Scientist: What is the target, and where does the binder sit on it?

Colleague: The target is the YfcL protein from Moritella, possibly just one domain of it. The binder, a 119-residue nanobody, is modelled against a mostly helical surface, using its three binding loops, CDR1, CDR2 and CDR3. All structures and outcomes here are computed predictions, and none has been measured.

Scientist: The target sequence is: MSKATYQSKLMEKLDGFVEQGTSDQLFAAEYLHSHVIFATAKCENIGKIYPHDIKFQVVHSLRDALVANELTPRKQELVLSMWDAINNH

The starting nanobody is: EVQLVESGGGLVQPGRSLTLSCAASGFDLGIFGMGWYRQAPGKQRELVAAIASGETIYADSVKGRFTISRDNAKNSIYLQMNSLRPEDTALYYCARPKGIRGSGDYFYWGQGTQVTVSS

Backbone model:
Amino acid sequence: MSKATYQSKLMEKLDGFVEQGTSDQLFAAEYLHSHVIFATAKCENIGKIYPHDIKFQVVHSLRDALVANELTPRKQELVLSMWDAINNH
Amino acid sequence: EVQLVESGGGLVQPGRSLTLSCAASGFDLGIFGMGWYRQAPGKQRELVAAIASGETIYADSVKGRFTISRDNAKNSIYLQMNSLRPEDTALYYCARPKGIRGSGDYFYWGQGTQVTVSS
């Protein structure tokens, strides 16, 4: 319900991925965690407190990173698949 | 190994300025978000400022007074603190998100640098 609860839920799911993950999966989880934290802070800063606002902001910042070619294609795939996994269910 | 080292804290009078520095090693801070956090006695740690992909955000209490910046060549972030007030007194940390909670939380933290604003 609260944005803190949504963020905590996402972080718990990410933690599950990296506990038994490869070094590439660890990198992808940390990268995605960075985007979630920044998106949450940005949403709080403009008074948008609902989970869908944070979700939208994460998608936006990930899209910007892809356009900027921050990651290799393999790392991009890992990040996007992790985002899909933690964001559904 | 990820390491974060803060410096630049001190005792200053209200209205004065300080610059905090955070030197990072073990990762390229250009692709990770970084933030400055502070914890005053008896209070929870709070976000002060963050920088990621050329965007910056600030807590309402510091907007217009504090500026976060990044120097990728030095793998460092900075916090310029102007017009300091007694309520800015806190231990200031830089932090980077991590994917594993580990023994604490979901961040790599430095050891902190103390800022004390007192008349």
């Amino acid at each position: 319900m609260s944005k803190a609860t949504y963020q905590s839920k996402l972080m718990e799911k990410l933690d599950g991925f990296v506990e038994q993950g490869t070094s590439d999966q660890l990198f992808a989880a940390e990268y995605l965690h960075s985007h979630v934290i920044f998106a949450t802070a940005k949403c709080e800063n403009i008074g948008k407190i609902y989970p869908h606002d944070i979700k939208f902001q994460v998608v936006h910042s990930l899209r910007d990173a892809l356009v900027a070619n921050e990651l290799t294609p393999r790392k991009q795939e890992l990040v996007l698949s992790m985002w899909d996994a933690i964001n559904n269910h | 190994e990820v390491q974060l080292v803060e410096s630049g804290g001190g005792l200053v009078q209200p209205g004065r300025s300080l610059t905090l520095s955070c030197a990072a090693s073990g990762f390229d801070l250009g692709i990770f978000g970084m933030g400055w956090y502070r914890q005053a006695p008896g209070k929870q740690r709070e976000l002060v400022a963050a920088i990621a992909s050329g965007e910056t955000i600030y807590a309402d209490s510091v907007k217009g007074r504090f500026t976060i910046s990044r120097d990728n060549a030095k793998n460092s972030i900075y916090l310029q603190m102007n017009s300091l007030r007694p309520e800015d007194t806190a231990l200031y940390y830089c932090a980077r998100p991590k994917g594993i909670r580990g023994s604490g939380d979901y961040f790599y933290w430095g050891q902190g640098t103390q800022v004390t604003v007192s008349s």

Numbering runs sequentially along each chain, without an antibody scheme. Each trial alters the best design so far, the template. What happens with Phe32Gln in CDR1?

Colleague: The binder's Phe32 lies against the target's Phe27, Glu30 and Tyr31. The swap ranks worse, so the template stays. Glutamine's contacts are unknown because the variant cannot be placed reliably, but a polar amide is probably a poor substitute for a ring among aromatic neighbours.

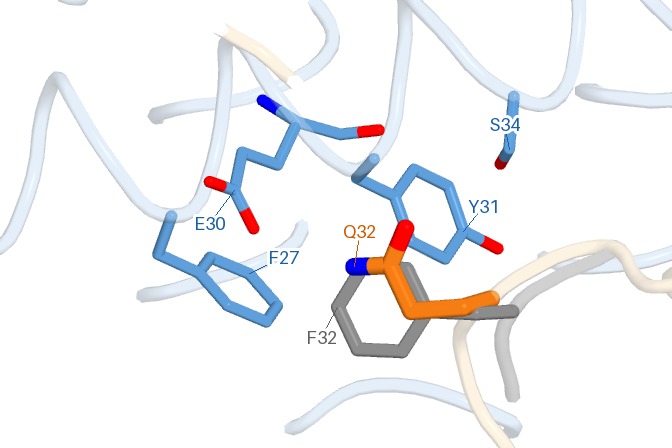
Phe32Gln beside target Phe27, Glu30, Tyr31 and Ser34, with the old side chain gray, the new one orange and target residues blue. Here and below, any dashes link polar atoms that lie close in one sampled model; only those that persist from model to model count as bonds in the text.

Scientist: What about Pro97Ala in CDR3?

Colleague: Pro97 rests on the target's His33, Ser34 and Ile37. Alanine ranks better and enters the template. It keeps His33 and Ser34 but gives up Ile37, so the contacts do not explain the gain. A less constrained backbone may help the loop settle.

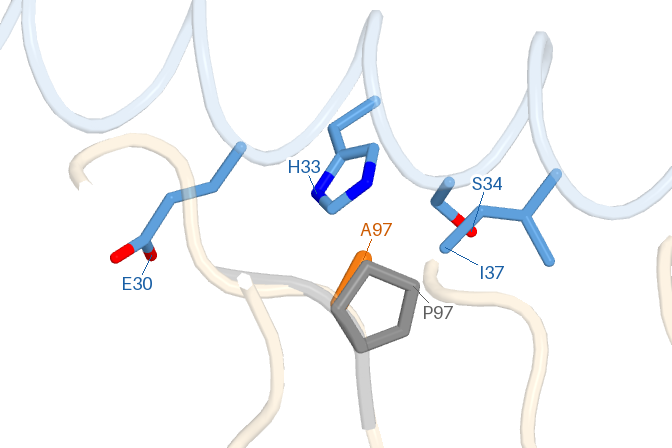
Pro97Ala with target Glu30, His33, Ser34 and Ile37.

Scientist: How does Ala52Leu fare in CDR2?

Colleague: Ala52 touches the target's Phe38. This swap ranks better and is carried forward. Leucine reaches His35 as well as Phe38, while the binder's Glu55 settles against target Lys42. The longer hydrophobic side chain probably fills space beside the rings that alanine leaves open.

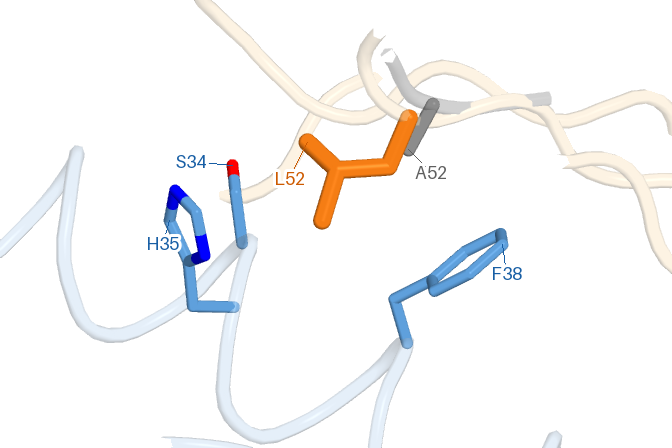
Ala52Leu beside target Ser34, His35 and Phe38.

Scientist: And Gly33Ala, back in CDR1?

Colleague: The binder's Gly33 hydrogen-bonds through its backbone to target Ser34. With alanine the design ranks better, becoming the template. The bond survives, the added methyl meets Ser34 and Phe38, and binder Ile31 gains target Tyr31. Filling a small gap seems to outweigh losses elsewhere, including the backbone bond from binder Gly99 to target Glu30.

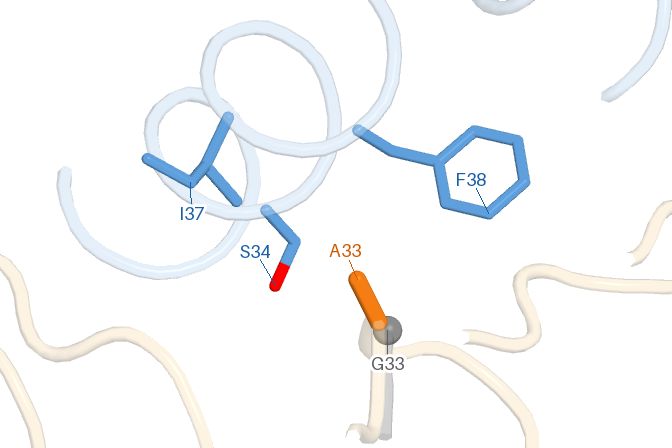
Gly33Ala with target Ser34, Ile37 and Phe38.

Scientist: What does Gly30Ser do in the same loop?

Colleague: Gly30 has no consistent contact with the target. The variant ranks about the same and is not kept. Serine only grazes target Glu70, probably too lightly for its hydroxyl to matter.

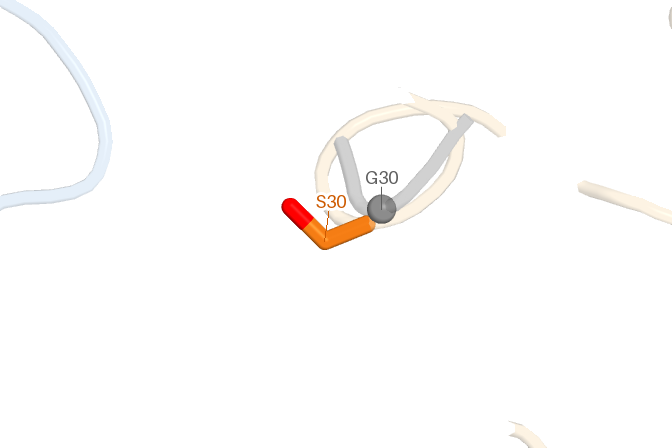
Gly30Ser, with no target residue near enough to draw.

Scientist: What about Ala97Pro together with Gly99Leu in CDR3?

Colleague: Ala97 now rests on target His33, and Gly99 only skims Leu14, Asp15, Ala29, Glu30 and His33. The pair ranks better, and both swaps join the template. The restored proline meets target Ser34 and Ile37, while Leu99 nestles among Leu14, Val18, Ala29, Glu30 and His33. Elsewhere, binder Glu55 gains a hydrogen bond to target His60, and binder Lys98 loses its backbone bond to His33. Covering a partly hydrophobic patch with leucine is a plausible benefit, but the trial does not separate the two swaps.

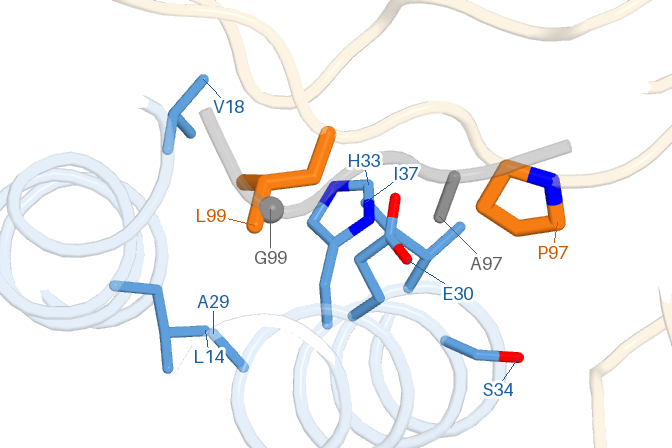
Ala97Pro and Gly99Leu among target Leu14, Val18, Ala29, Glu30, His33, Ser34 and Ile37.

Scientist: How does Ile31Leu compare?

Colleague: Ile31, in CDR1, contacts the target's Phe27, Tyr31 and Glu70. Leucine ranks about level, so isoleucine stays. The new side chain keeps those partners and adds Leu71. These similarly sized hydrophobic residues apparently serve equally well, and an extra contact need not improve a design.

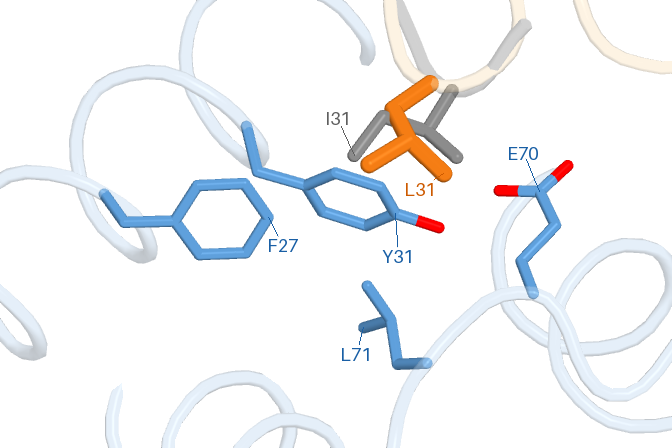
Ile31Leu beside target Phe27, Tyr31, Glu70 and Leu71.

Scientist: What comes of Pro97Ile with Gly104Asn?

Colleague: In CDR3, Pro97 sits against target Ser34 and Ile37, while Gly104 brushes Gln7, Met11, His33 and Ile37. This combination ranks far worse. Ile97 makes only faint contact with His33, Ser34 and Ile37, Asn104 finds no steady partner, and binder Glu55 loses its bond to target His60. A branched residue at 97 or the loss of glycine's flexibility at 104 could distort the loop, so neither takes the blame alone.

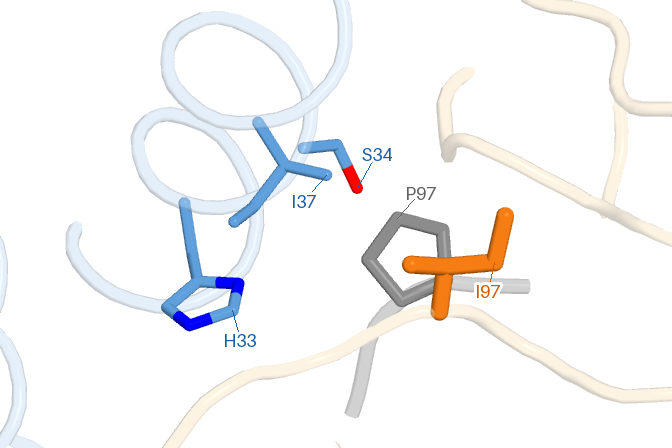
Pro97Ile with target His33, Ser34 and Ile37.

Scientist: And Ile51Ser in CDR2?

Colleague: Ile51 has only a glancing contact with target Phe38. The ranking is essentially unchanged, and the template stands. Serine touches Phe38 just as lightly, although binder Phe32 loses target Tyr31 and Ser34. The side chain at 51 probably contributes little directly to the interface.

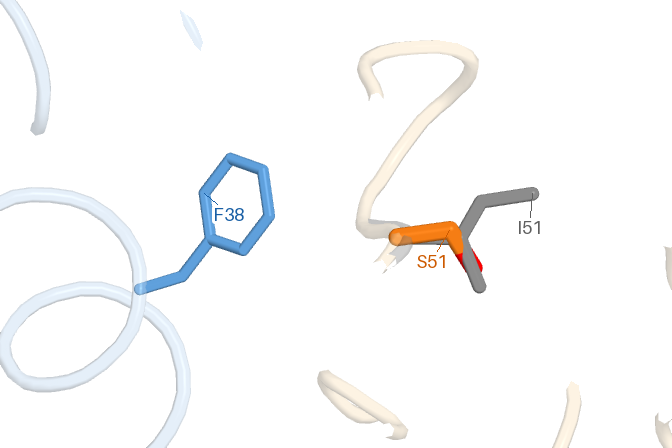
Ile51Ser near target Phe38.

Scientist: What happens with Leu52Lys next door?

Colleague: Leu52 leans on the target's His35 and Phe38. Lysine ranks worse. It keeps both contacts and even adds a hydrogen bond to His35 and a salt bridge to Glu70, but the binder's Phe32, Ala33 and Arg101 each lose some packing. Those losses, and the cost of taking a charge partly out of water, may exceed what the new bonds return.

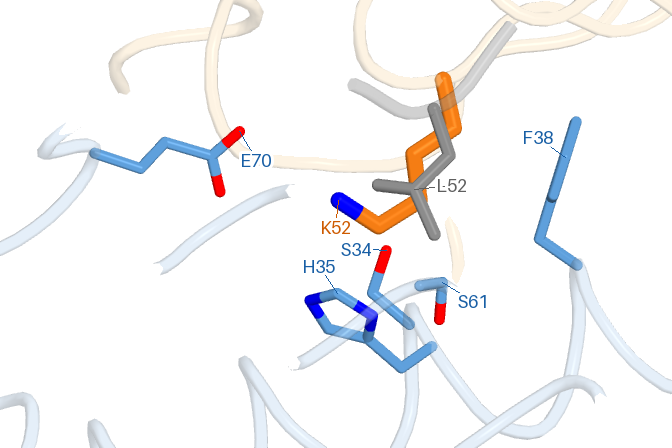
Leu52Lys among target Ser34, His35, Phe38, Ser61 and Glu70.

Scientist: How does the binder take Ala33Trp?

Colleague: Ala33 fits against target Ser34 and Phe38, with its backbone bonded to Ser34. With tryptophan, the design ranks far worse. Those contacts persist and Ile37 is added, but binder Phe32, Glu55 and Ile57 lose their respective contacts with target Ser34, His60 and Asn45. The likely reading is that this space suits a methyl, whereas a large ring pushes the neighbouring loops out of position.

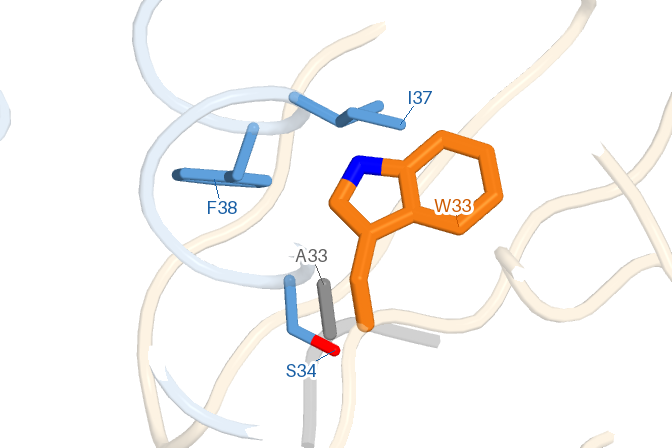
Ala33Trp beside target Ser34, Ile37 and Phe38.

Scientist: What about Gly30Arg?

Colleague: In this template, Gly30 just brushes target Glu70. Arginine ranks about the same and is left out. It hydrogen-bonds to the backbone of Glu70, while binder Phe32 loses target Ser34. Together with the serine result, that suggests a tolerant edge position, where water probably competes for any added bond.

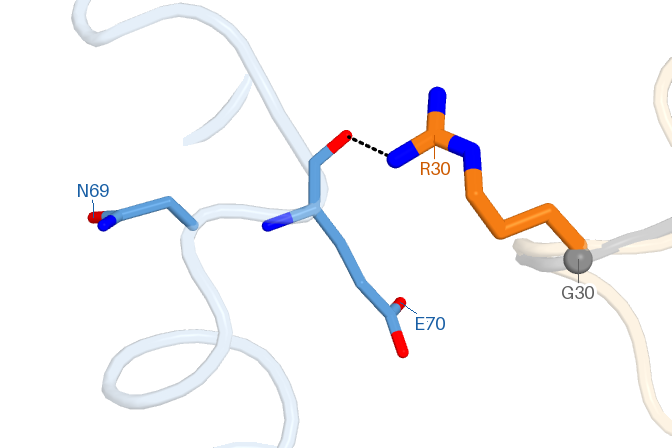
Gly30Arg near target Asn69 and Glu70.

Scientist: Where does Pro97Tyr land?

Colleague: Pro97 contacts target Ser34 and Ile37. The tyrosine variant ranks worse. Its ring meets His33 and Ile37, but binder Leu99 loses target Glu30, and binder Phe107 loses Ile37. With alanine and proline both appearing in improved designs, and isoleucine and tyrosine in poorer ones, this position seems to prefer a compact residue.

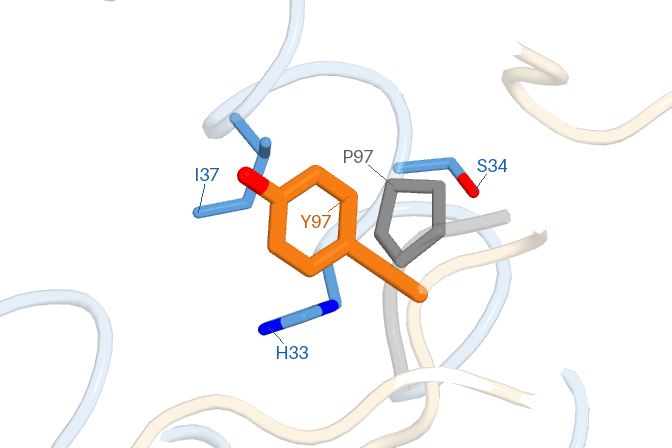
Pro97Tyr with target His33, Ser34 and Ile37.

Scientist: What do Glu55Ser and Ile57Leu do together in CDR2?

Colleague: Glu55 touches target Phe38, forms a salt bridge with Lys42 and hydrogen-bonds to His60, but lies near the similarly charged Asp64. Ile57 covers target Phe38, Ala41, Lys42 and Asn45. The pair ranks level with the template and is not adopted. Leu57 keeps the same partners, while Ser55 retains only Phe38. Relief from repulsion may offset the lost bonds, though the swaps are not tested separately.

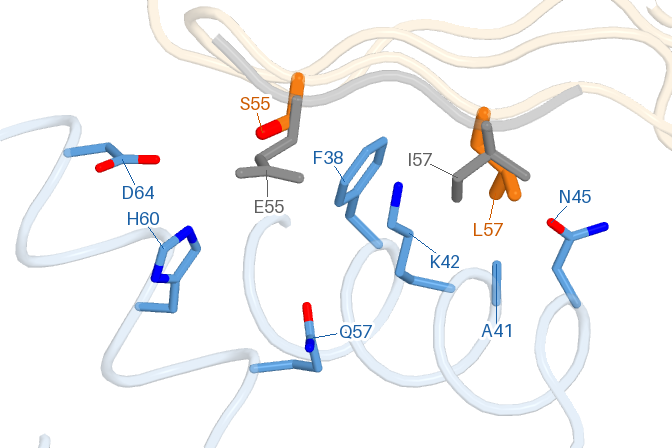
Glu55Ser and Ile57Leu among target Phe38, Ala41, Lys42, Asn45, His60 and Asp64.

Scientist: And Glu55Asn with Thr56Phe?

Colleague: Glu55 has the contacts just described, and binder Thr56 lightly touches target Phe38 and Lys42. This pair ranks better and becomes the template. Asn55 gives up the salt bridge but keeps Phe38 and hydrogen-bonds to both His60 and Asp64. Phe56 bonds to Lys42 through its backbone, and binder Ser53 gains target Ala65. A neutral amide plausibly turns repulsion from Asp64 into a bond that serine does not make, but either swap could contribute to the gain.

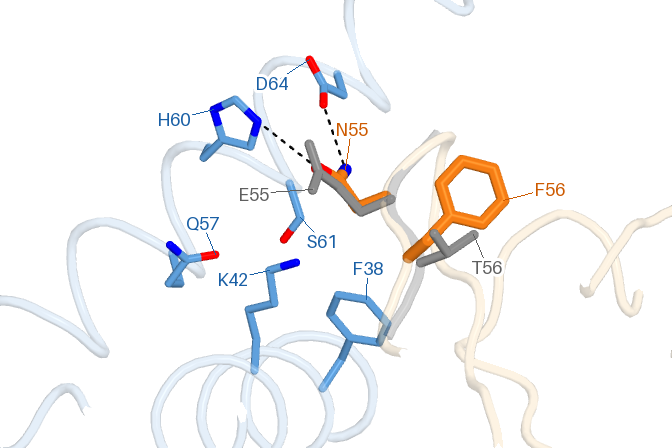
Glu55Asn and Thr56Phe with target Phe38, Lys42, Gln57, His60, Ser61 and Asp64.

Scientist: How about Phe56Gln with Leu99Lys?

Colleague: Phe56 has that backbone bond to target Lys42, and Leu99 lies among target Leu14, Val18, Ala29, Glu30 and His33. Together the swaps rank worse. Gln56 loses the bond and merely grazes Phe38. Lys99 gains a salt bridge to Asp15 and a hydrogen bond to the backbone of Met11, but gives up Val18 and Ala29. Bonds from binder Asn55 to target His60 and from binder Gly102 to Asp15 also disappear. Lost hydrophobic contact, a disturbed CDR2, or both may be responsible.

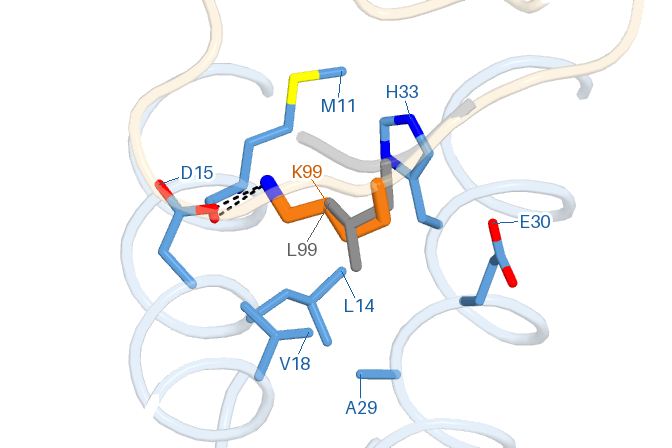
Leu99Lys among target Met11, Leu14, Asp15, Val18, Ala29, Glu30 and His33.

Scientist: What follows from Ser53Leu with Asn55Leu?

Colleague: Ser53 sits against target Asp64 and Ala65 and hydrogen-bonds to Glu70, while Asn55 touches Phe38 and bonds to His60 and Asp64. The double swap ranks far worse. The binder shifts, leaving Leu53 on target Tyr31 and Leu55 on Ser61 and Asp64. Its framework residue Leu47 now meets the target, and its Ile31 loses Phe27, Tyr31 and Glu70. Leucine side chains cannot hydrogen-bond, and their bulk probably fits this polar patch poorly, though their separate effects are unknown.

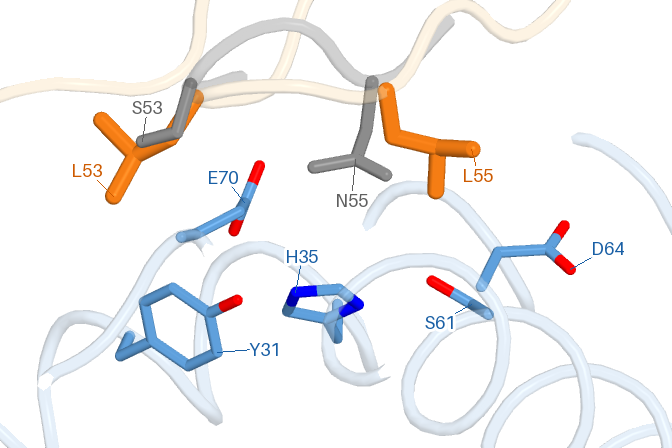
Ser53Leu and Asn55Leu near target Tyr31, His35, Ser61, Asp64 and Glu70, with the old binder overlaid on the new pose.

Scientist: What about Ile100Val in CDR3?

Colleague: Ile100 only skims target Asp15 and Val18. Valine ranks much the same, so isoleucine remains. The contact stays faint, though binder Leu99 picks up Asp15. Trimming a side chain so loosely engaged probably costs little.

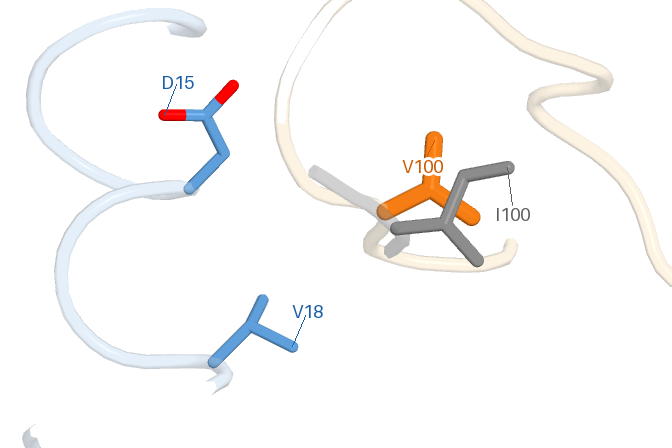
Ile100Val near target Asp15 and Val18.

Scientist: And Ser53Ala with Arg101Asn?

Colleague: Ser53 touches target Asp64 and Ala65 and bonds to Glu70. Arg101, in CDR3, lies against target Asp15 and Glu19, with a backbone bond to the former and a salt bridge to the latter. The pair ranks about the same and is not carried forward. Ala53 keeps Asp64 and Ala65 without the Glu70 bond, and Asn101 only brushes Asp15, Val18 and Glu19. The lost polar interactions may bring little net benefit over contact with water.

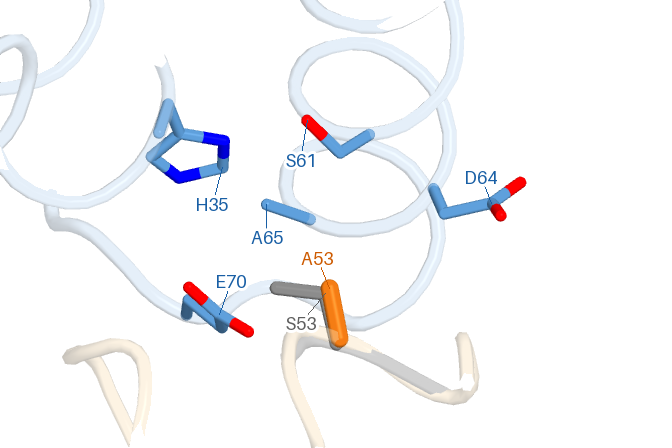
Ser53Ala beside target His35, Ser61, Asp64, Ala65 and Glu70.

Scientist: Which design comes out best overall?

Colleague: The template carrying Gly33Ala, Ala52Leu, Glu55Asn, Thr56Phe and Gly99Leu, with proline back at 97. It ranks far better than the start, and its interface is predicted with confidence. Its sequence is: EVQLVESGGGLVQPGRSLTLSCAASGFDLGIFAMGWYRQAPGKQRELVAAILSGNFIYADSVKGRFTISRDNAKNSIYLQMNSLRPEDTALYYCARPKLIRGSGDYFYWGQGTQVTVSS

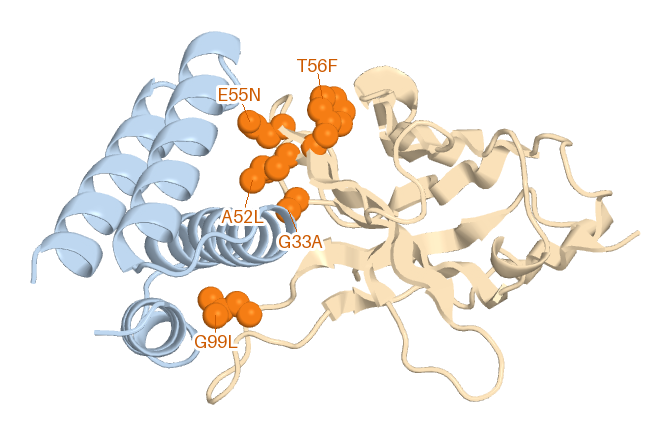
The whole final complex, with the target pale blue, the binder pale orange and side chains that differ from the start as orange spheres.

Scientist: So what does this target want from a binder?

Colleague: The predictions favor hydrophobic side chains sized to the space available. In CDR1, that means isoleucine or leucine at 31 and phenylalanine at 32, around target Tyr31, with alanine at 33 against Ser34 and Phe38. In CDR2, leucine at 52 and isoleucine or leucine at 57 flank that same Phe38. In CDR3, they favor a compact residue at 97 and, on evidence from paired swaps, leucine at 99 reaching target Leu14, Val18 and Ala29.

Near the target's His60 and Asp64, the favored arrangement is a small residue at binder position 53 and asparagine at 55, accompanied by Phe56, although their individual contributions remain unresolved. Binder positions 30, 51 and 100 tolerate the swaps tried, as does 101 in its paired trial.

The predictions argue against glutamine at 32, bulk at 33 or 97, lysine at 52, lysine at 99 combined with glutamine at 56, and leucines at both 53 and 55. An added salt bridge or a larger side chain is no gain in itself, so judge each swap by what it does to the contacts around it as well.